The binder covers a surface of prefoldin subunit beta from Methanobrevibacter smithii where an exposed β-hairpin lies beside two helices. The hairpin offers a free backbone edge and a hydrophobic face, while the helices mix nonpolar and charged side chains.

Target sequence: MEIPENIQHQLNQFQQLQQQAQAVTMQIQNVEVQIQESETALEELNKTDENAEVFKQAGNLLIKVDYAQAVEDMNEKLETLKLRKQTMARQEERVMKKLEEMQTNIQAAMQGLQGE

Starting minibinder, 93 residues: SPRAEHARAMAELRRQTASLAPAFRRNVLLAGDLVFRRLQDAGVALRDVSLDVDPERATIIVRLRDGKKVVASVIPADGSDSFLVVVKVEPDD

Computed backbone of the complex, before any changes:
């Protein structure tokens, strides 16, 4: 059976969108790792005695920072990461829905070729 | 001399961290440099301290003759792109 050019174009677009979905899924996994690392770091920082000194990297230097400020900055970064994950999850959902729609349209078009 | 003692302490730190991933090793080396310089500024001779690195916990332990130890922990702050160093002075039990 020969596949019409418009259906072949749709199949190519479907494959491209599948690759995009895989890329978004991998990005979500990377952000999740960063969230877990930040949560672990925050737990360790919260266990730290107030007598401890905290230093933050600034280029090739370590700069003394306020403990409370370091905790606040970590919480802000963690919140930002969680928002990024939510945005990526919505993007993934949209891509998956479009893949489902394209699959249905392609399947219907192929069935039309087989029709009477 | 203080410079020679610092160089020797850094060389020992490099030896103890040779198996670490390069980015992580650089962070630990920077933390060690901070600790050694602060100890020298406080009048501690680096020839008189012992250095121990726990690579699994990203921790540098510098044991002093007066029964104290300096514990420096390297903690990721923004994932893999930056880090914090938490420095504590504790009794060496």
């Amino acid at each position: 059976m020969e596949i019409p050019e418009n259906i072949q174009h749709q199949l190519n677009q479907f494959q491209q969108l599948q690759q995009q979905a895989q890329a978004v899924t991998m990005q979500i996994q990377n952000v999740e790792v960063q969230i877990q690392e930040s949560e672990t770091a925050l737990e360790e920082l919260n266990k730290t005695d107030e007598n401890a000194e905290v230093f933050k990297q600034a280029g090739n230097l370590l700069i003394k920072v306020d403990y409370a400020q370091a905790v606040e900055d970590m919480n802000e970064k963690l919140e930002t990461l969680k928002l990024r994950k939510q945005t990526m999850a919505r993007q993934e959902e949209r891509v998956m829905k479009k893949l489902e729609e394209m699959q249905t349209n392609i399947q219907a078009a192929m069935q039309g070729l087989q029709g009477e | 001399s203080p410079r020679a003692e610092h160089a020797r302490a850094m060389a020992e730190l490099r030896r103890q961290t040779a198996s670490l991933a390069p980015a992580f090793r650089r962070n630990v080396l920077l933390a060690g440099d901070l600790v050694f310089r602060r100890l020298q500024d406080a009048g501690v001779a680096l020839r008189d301290v012992s250095l121990d690195v726990d690579p699994e916990r990203a921790t540098i332990i510098v044991r002093l003759r007066d029964g104290k130890k300096v514990v420096a922990s390297v903690i990721p702050a923004d994932g893999s792109d930056s880090f914090l160093v938490v420095v504590k002075v504790e009794p060496d039990d």

Binder strand 4 pairs with the hairpin, its Phe83, Val85 and Val87 making backbone hydrogen bonds to target Gln57, Phe55 and Glu53. From binder helix 2, Leu30 and Leu34 cover the patch around target Phe55 and Leu62. All structures and binding effects here come from computation, not measurement, and may be mistaken. Each step mutates the reference, meaning the best design so far, and is compared with it.

## Step 1: positions 30 and 73

Leu30 to Ala with Ser73 to Pro is expected to reduce affinity. Leu30 rests against target Asn60 and Leu62, whereas alanine only grazes the latter. Pro73 gains contact with target Glu44, but proline lacks an amide hydrogen and generally suits strands poorly. Either mutation could be responsible.

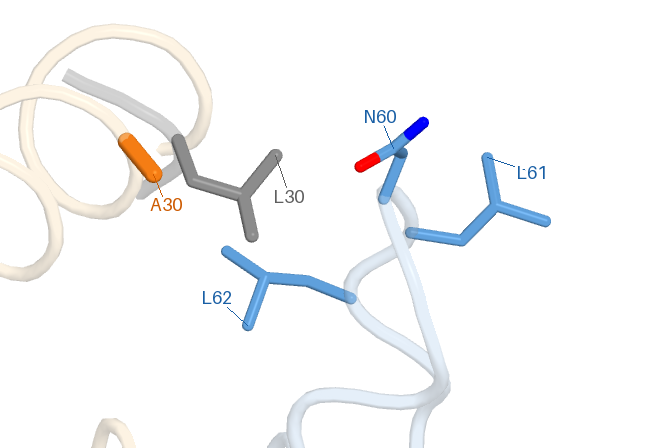
Leu30 to Ala near target Asn60 and Leu62, with the old side chain gray, the new one orange and target residues blue. Each close-up shows one of several predicted models, with close polar atoms joined by dashes; the discussion ignores those that don't recur across predictions.

## Step 2: positions 83, 84 and 86

Phe83 to Tyr, Leu84 to Ile and Val86 to Ile leave predicted affinity about the same. Tyr83 keeps its backbone pairing but loses packing against target Gln57 and Leu62, and Ile84 sits more loosely on target Val54 and Lys56. Ile86 reaches beyond target Thr48 to Glu44 and Leu45, perhaps offsetting those losses. The reference stays.

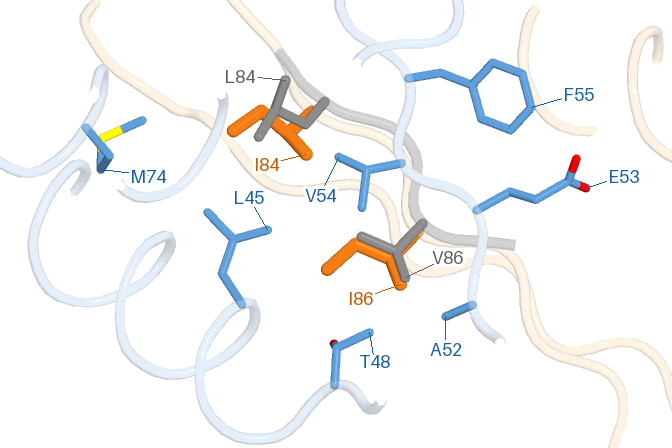
Val86 to Ile and Leu84 to Ile near target Leu45, Thr48 and Val54.

## Step 3: positions 83 and 86

With just Phe83 to Tyr and Val86 to Ile, the modelled interaction is essentially unchanged, and neither is kept. The same trade appears: less packing on the target hairpin, more on the adjacent helix. Comparison with step 2 suggests that leucine and isoleucine serve about equally at binder position 84.

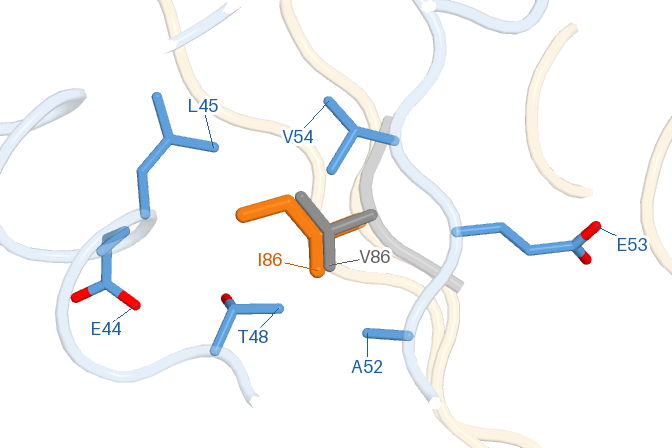
Val86 to Ile near target Glu44, Leu45 and Thr48.

## Step 4: positions 38, 84 and 86

Arg38 to Ile, Leu84 to Ala and Val86 to Asn are strongly disfavored by the calculation. In the reference, Arg38 forms a salt bridge with target Glu53, while Leu84 and Val86 lie against target Val54, Lys56 and Thr48. The variant cannot be placed reliably, so its contacts are unknown. Stripping nonpolar bulk from strand 4 is a plausible cause.

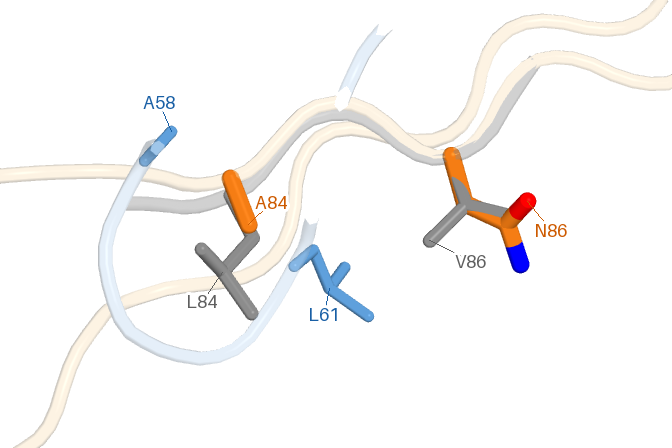
Leu84 to Ala and Val86 to Asn, with the old binder laid onto the new pose, near target Ala58 and Leu61.

## Step 5: positions 38, 75 and 77

Arg38 to Gln, Ile75 to Leu and Ala77 to Ile are expected to enhance affinity. Gln38 replaces the salt bridge to target Glu53 with a hydrogen bond. On strand 3, Leu75 keeps target Ala41 and adds Glu44, and in the following loop Ile77 settles on target Met74, which alanine hardly reaches. Fuller coverage of the target helices may explain the gain. All three mutations enter the reference.

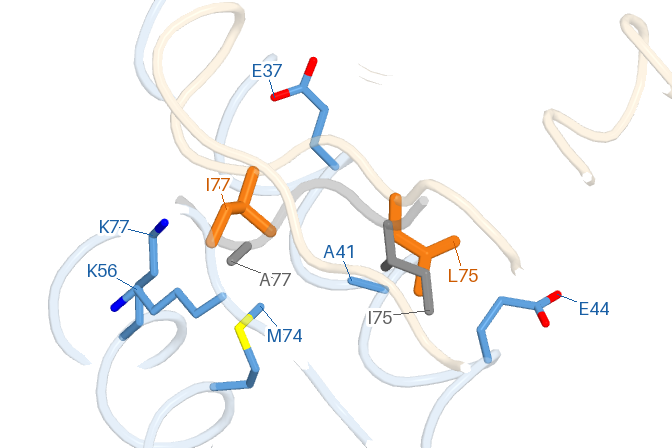
Ile75 to Leu and Ala77 to Ile near target Ala41, Glu44 and Met74.

## Step 6: positions 46 and 83

After Leu46 to Ile and Phe83 to Tyr, predicted affinity is probably lower. Binder loop position 46 has no lasting target contact in either form. Tyr83 adds a hydrogen bond to target Gln57 but gives up phenylalanine's packing, and binder Gln38 loses its bond to target Glu53. Neither mutation is kept.

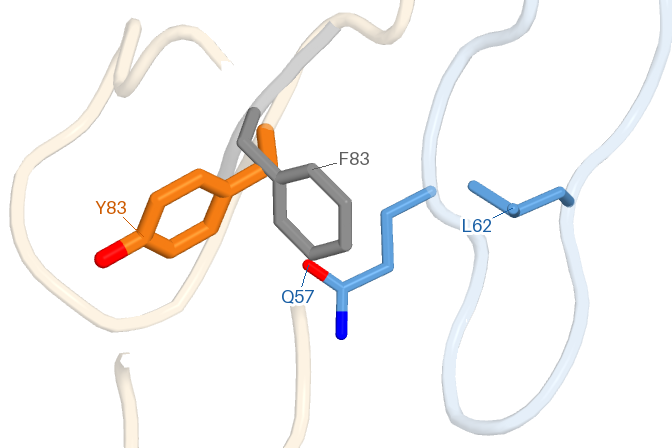
Phe83 to Tyr beside target Gln57 and Leu62.

## Step 7: positions 81, 82 and 84

Asp81 to Gly, Ser82 to Asp and Leu84 to Ile make no clear difference to predicted affinity. The two loop positions only brush the target before and after. Ile84 retains target Lys56 and adds Leu45, while packing on target Glu37 and Thr48 lessens elsewhere. The reference is unchanged.

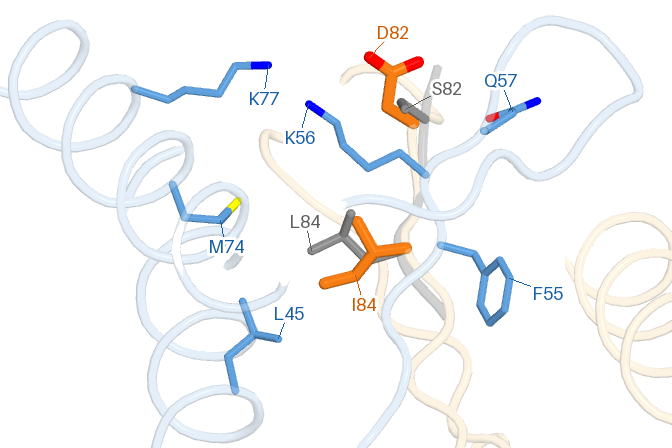
Leu84 to Ile and Ser82 to Asp near target Leu45, Lys56 and Gln57.

## Step 8: positions 77 and 87

With Ile77 to Trp and Val87 to Lys, the modelled interaction holds level, and the reference stays. Trp77 spreads from target Met74 onto Lys56 and Asp73, and Lys87 adds a salt bridge to target Glu53. However, binder Gln38 lets go of that glutamate and binder Asp78 loses its salt bridge to target Lys77, so the changes may cancel.

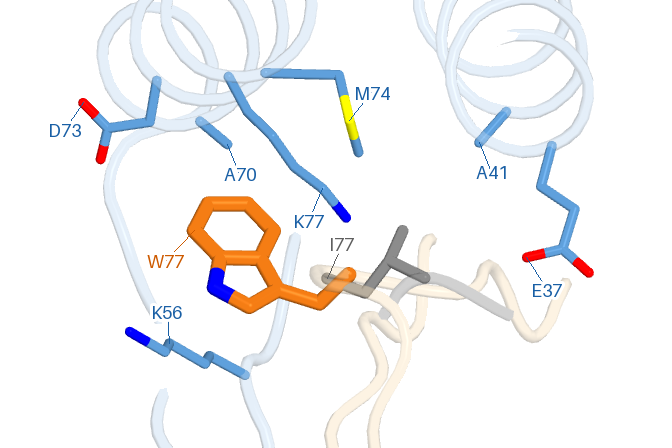
Ile77 to Trp near target Lys56, Asp73 and Met74.

## Step 9: positions 26, 78 and 83

Arg26 to Ser, Asp78 to Tyr and Phe83 to Asn weaken the modelled interaction. Ser26, on helix 2, drops a hydrogen bond to target Asn60. Tyr78 exchanges the salt bridge with target Lys77 for contacts with target Gln34 and Glu37, and Asn83 trades hairpin packing for a hydrogen bond to target Gln57. The new contacts apparently do not repay the losses.

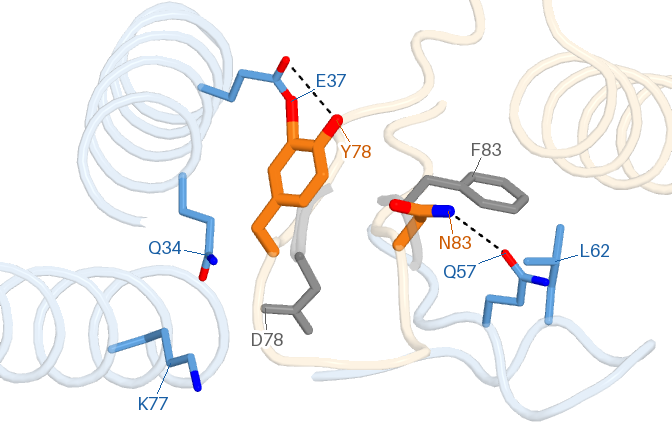
Phe83 to Asn and Asp78 to Tyr near target Gln34, Glu37 and Gln57.

## Step 10: positions 76 and 84

Pro76 to Phe and Leu84 to Trp lower predicted affinity. Phe76 loosens proline's contact with target Glu37. Trp84 extends beyond target Lys56 to Phe55, Asp73 and Met74, yet polar links to target Glu53 and Lys77 disappear. The bulky rings may shift the binder's seating.

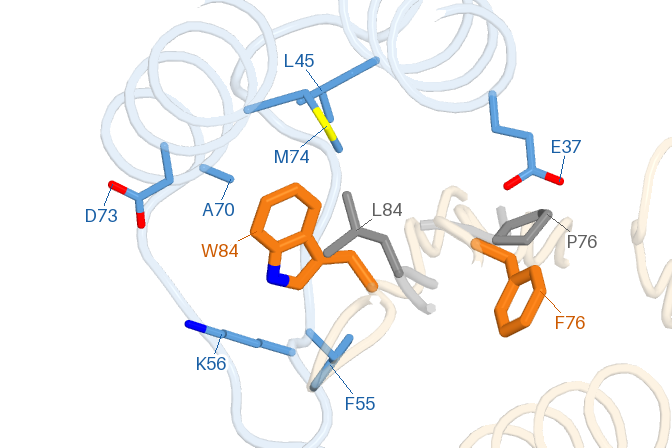
Leu84 to Trp and Pro76 to Phe near target Glu37, Lys56 and Met74.

## Step 11: positions 73 and 83

Ser73 to Ala with Phe83 to Tyr is disfavored by the calculation. Ala73 lies more snugly than serine against target Glu44, but Tyr83 again sheds hairpin packing, and binder Asp78 loses its salt bridge. Since tyrosine is tolerated alongside Ile86 in steps 2 and 3, its effect may depend on the accompanying residues.

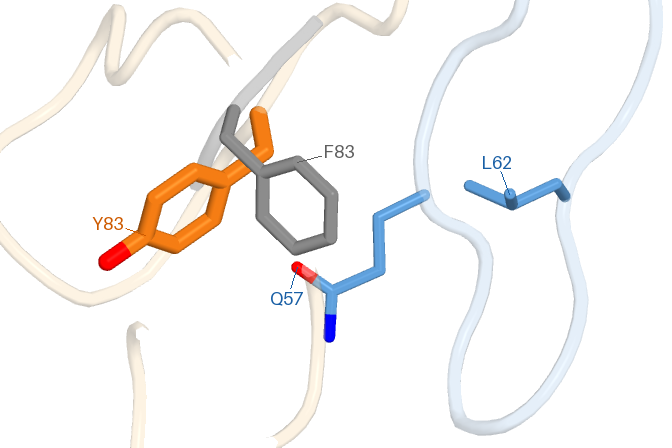
Phe83 to Tyr with target Gln57 and Leu62.

## Step 12: positions 76, 79 and 83

Pro76 to Arg, Gly79 to Lys and Phe83 to Ser are expected to reduce affinity. Arg76 scarcely meets target Glu37 despite their opposite charges. Lys79 touches target Gln34 but lacks glycine's backbone hydrogen bond to target Glu37, possibly because the loop changes shape. Ser83 preserves strand pairing without the ring's packing.

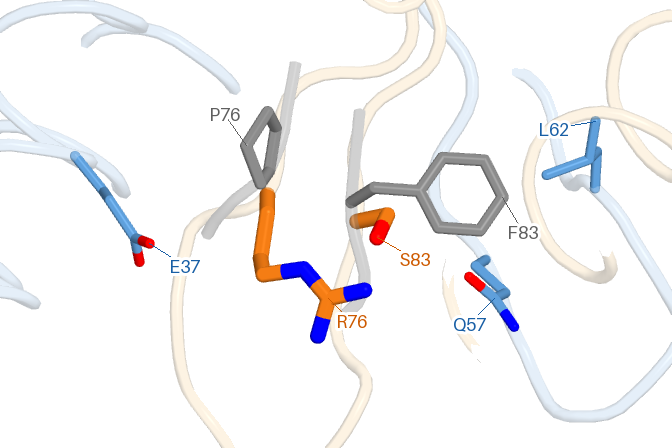
Phe83 to Ser and Pro76 to Arg near target Glu37, Gln57 and Leu62.

## Step 13: positions 34, 82 and 88

With Leu34 to Phe, Ser82 to Asp and Lys88 to Asn, the modelled interaction gets weaker. Phe34 covers target Phe55 and Leu62 as leucine does, and Asp82 stays peripheral. The shorter Asn88 gives up lysine's packing on target Thr48 and Ala52, which may contribute, as may the lost bond from binder Gln38 to target Glu53.

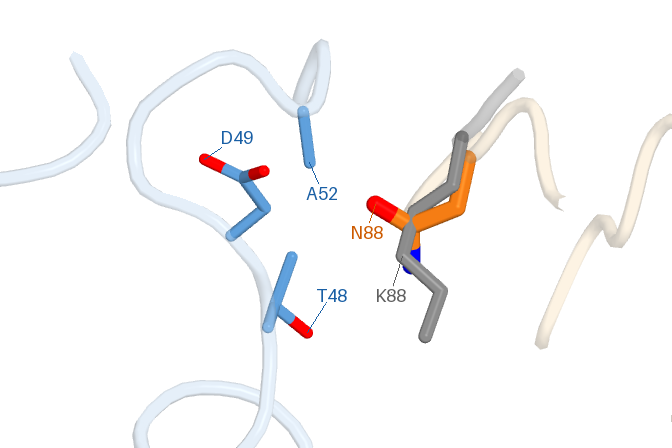
Lys88 to Asn near target Thr48, Asp49 and Ala52.

## Step 14: positions 30, 75 and 83

For Leu30 to Gln, Leu75 to Ala and Phe83 to Tyr, predicted affinity is much lower. No dependable arrangement of the complex emerges. In the reference, Leu30 covers target Asn60 and Leu62, Phe83 shares that leucine, and Leu75 covers target Ala41 and Glu44. The mutations may therefore undermine the hairpin and helix contacts at once.

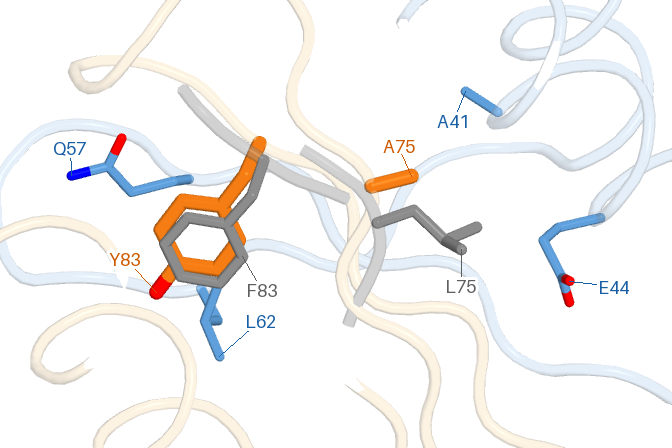
Phe83 to Tyr and Leu75 to Ala with target Ala41, Glu44, Gln57 and Leu62.

## Step 15: positions 73, 79 and 84

Ser73 to Tyr, Gly79 to Arg and Leu84 to Tyr are disfavored by the calculation. Tyr73 leans on target Glu44, and Tyr84 gains broad packing and a hydrogen bond to target Asp73. Against that, Arg79 loses the bond to target Glu37 and approaches the like-charged target Arg84, while binder Leu30 and Leu75 each lose packing. Repulsion and displacement may outweigh the added surface.

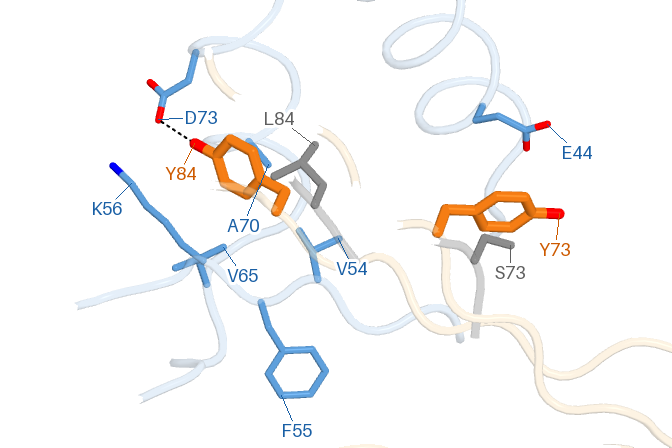
Leu84 to Tyr and Ser73 to Tyr near target Glu44, Lys56 and Asp73.

## Step 16: positions 50, 83 and 86

Ser50 to Thr, Phe83 to His and Val86 to Ile strengthen the modelled interaction and are carried forward. His83 replaces ring packing with extra hydrogen bonds to target Gln57, and Ile86 again adds target Glu44 and Leu45. Position 50, on binder strand 1, makes no stable target contact. Histidine's polar ring may suit the glutamine amide, though its share of the gain is not isolated.

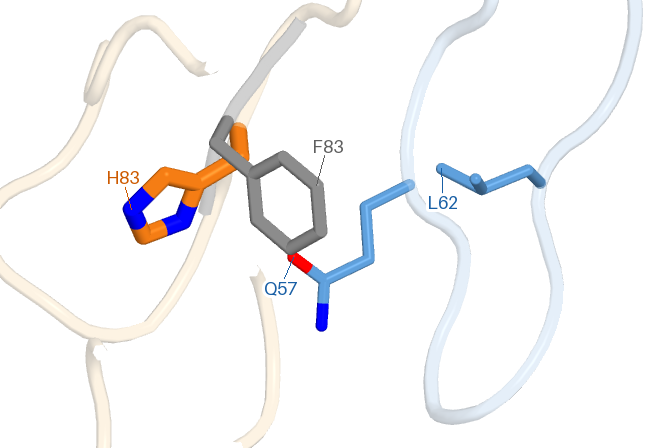
Phe83 to His beside target Gln57 and Leu62.

## Step 17: positions 27 and 82

Asn27 to Ala with Ser82 to Glu is favored by the calculation, and both join the reference. Ala27, on helix 2, gives up a hydrogen bond to target Gln57, which Glu82, like serine, merely skims. Binder Leu84 also comes off target Lys56. The contacts do not explain this gain.

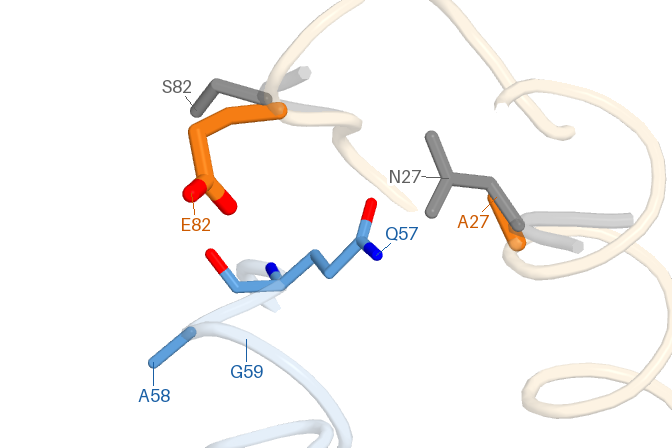
Ser82 to Glu and Asn27 to Ala near target Gln57, Ala58 and Gly59.

## The resulting design

The best design combines the mutations of steps 5, 16 and 17. Its predicted affinity is far higher than that of the start, and its interface is modelled with moderate confidence.

Final sequence: SPRAEHARAMAELRRQTASLAPAFRRAVLLAGDLVFRQLQDAGVALRDVTLDVDPERATIIVRLRDGKKVVASVLPIDGSDEHLVIVKVEPDD

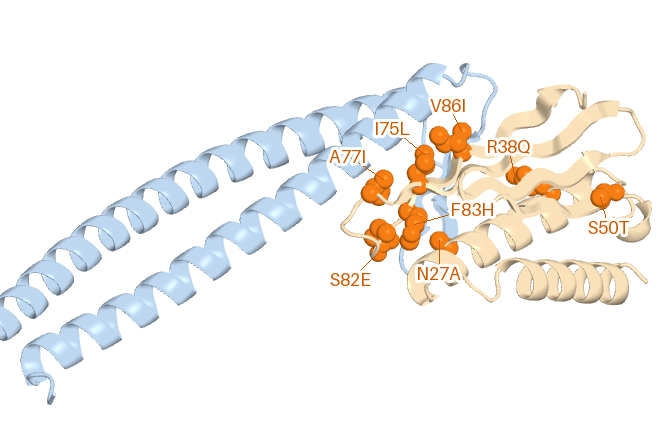
The final complex, with the target pale blue, the binder pale orange and side chains that differ from the start as orange spheres.

The predictions favor a binder that pairs with the target hairpin through positions 83, 85 and 87 and covers its hydrophobic face with leucines at 30 and 34. Toward the target helices, they favor medium-sized aliphatic side chains: Leu75, Ile77, leucine or isoleucine at 84, and Ile86. Binder His83, Gln38 and the Gly79 backbone supply hydrogen bonds to target Gln57, Glu53 and Glu37, respectively.

The calculation disfavors variants that put small or polar residues at binder positions 30, 75, 84 or 86, large aromatics at 84, or positive charges at 79, as well as those that replace Pro76. Because the mutations come in groups, these preferences for single positions remain inferences.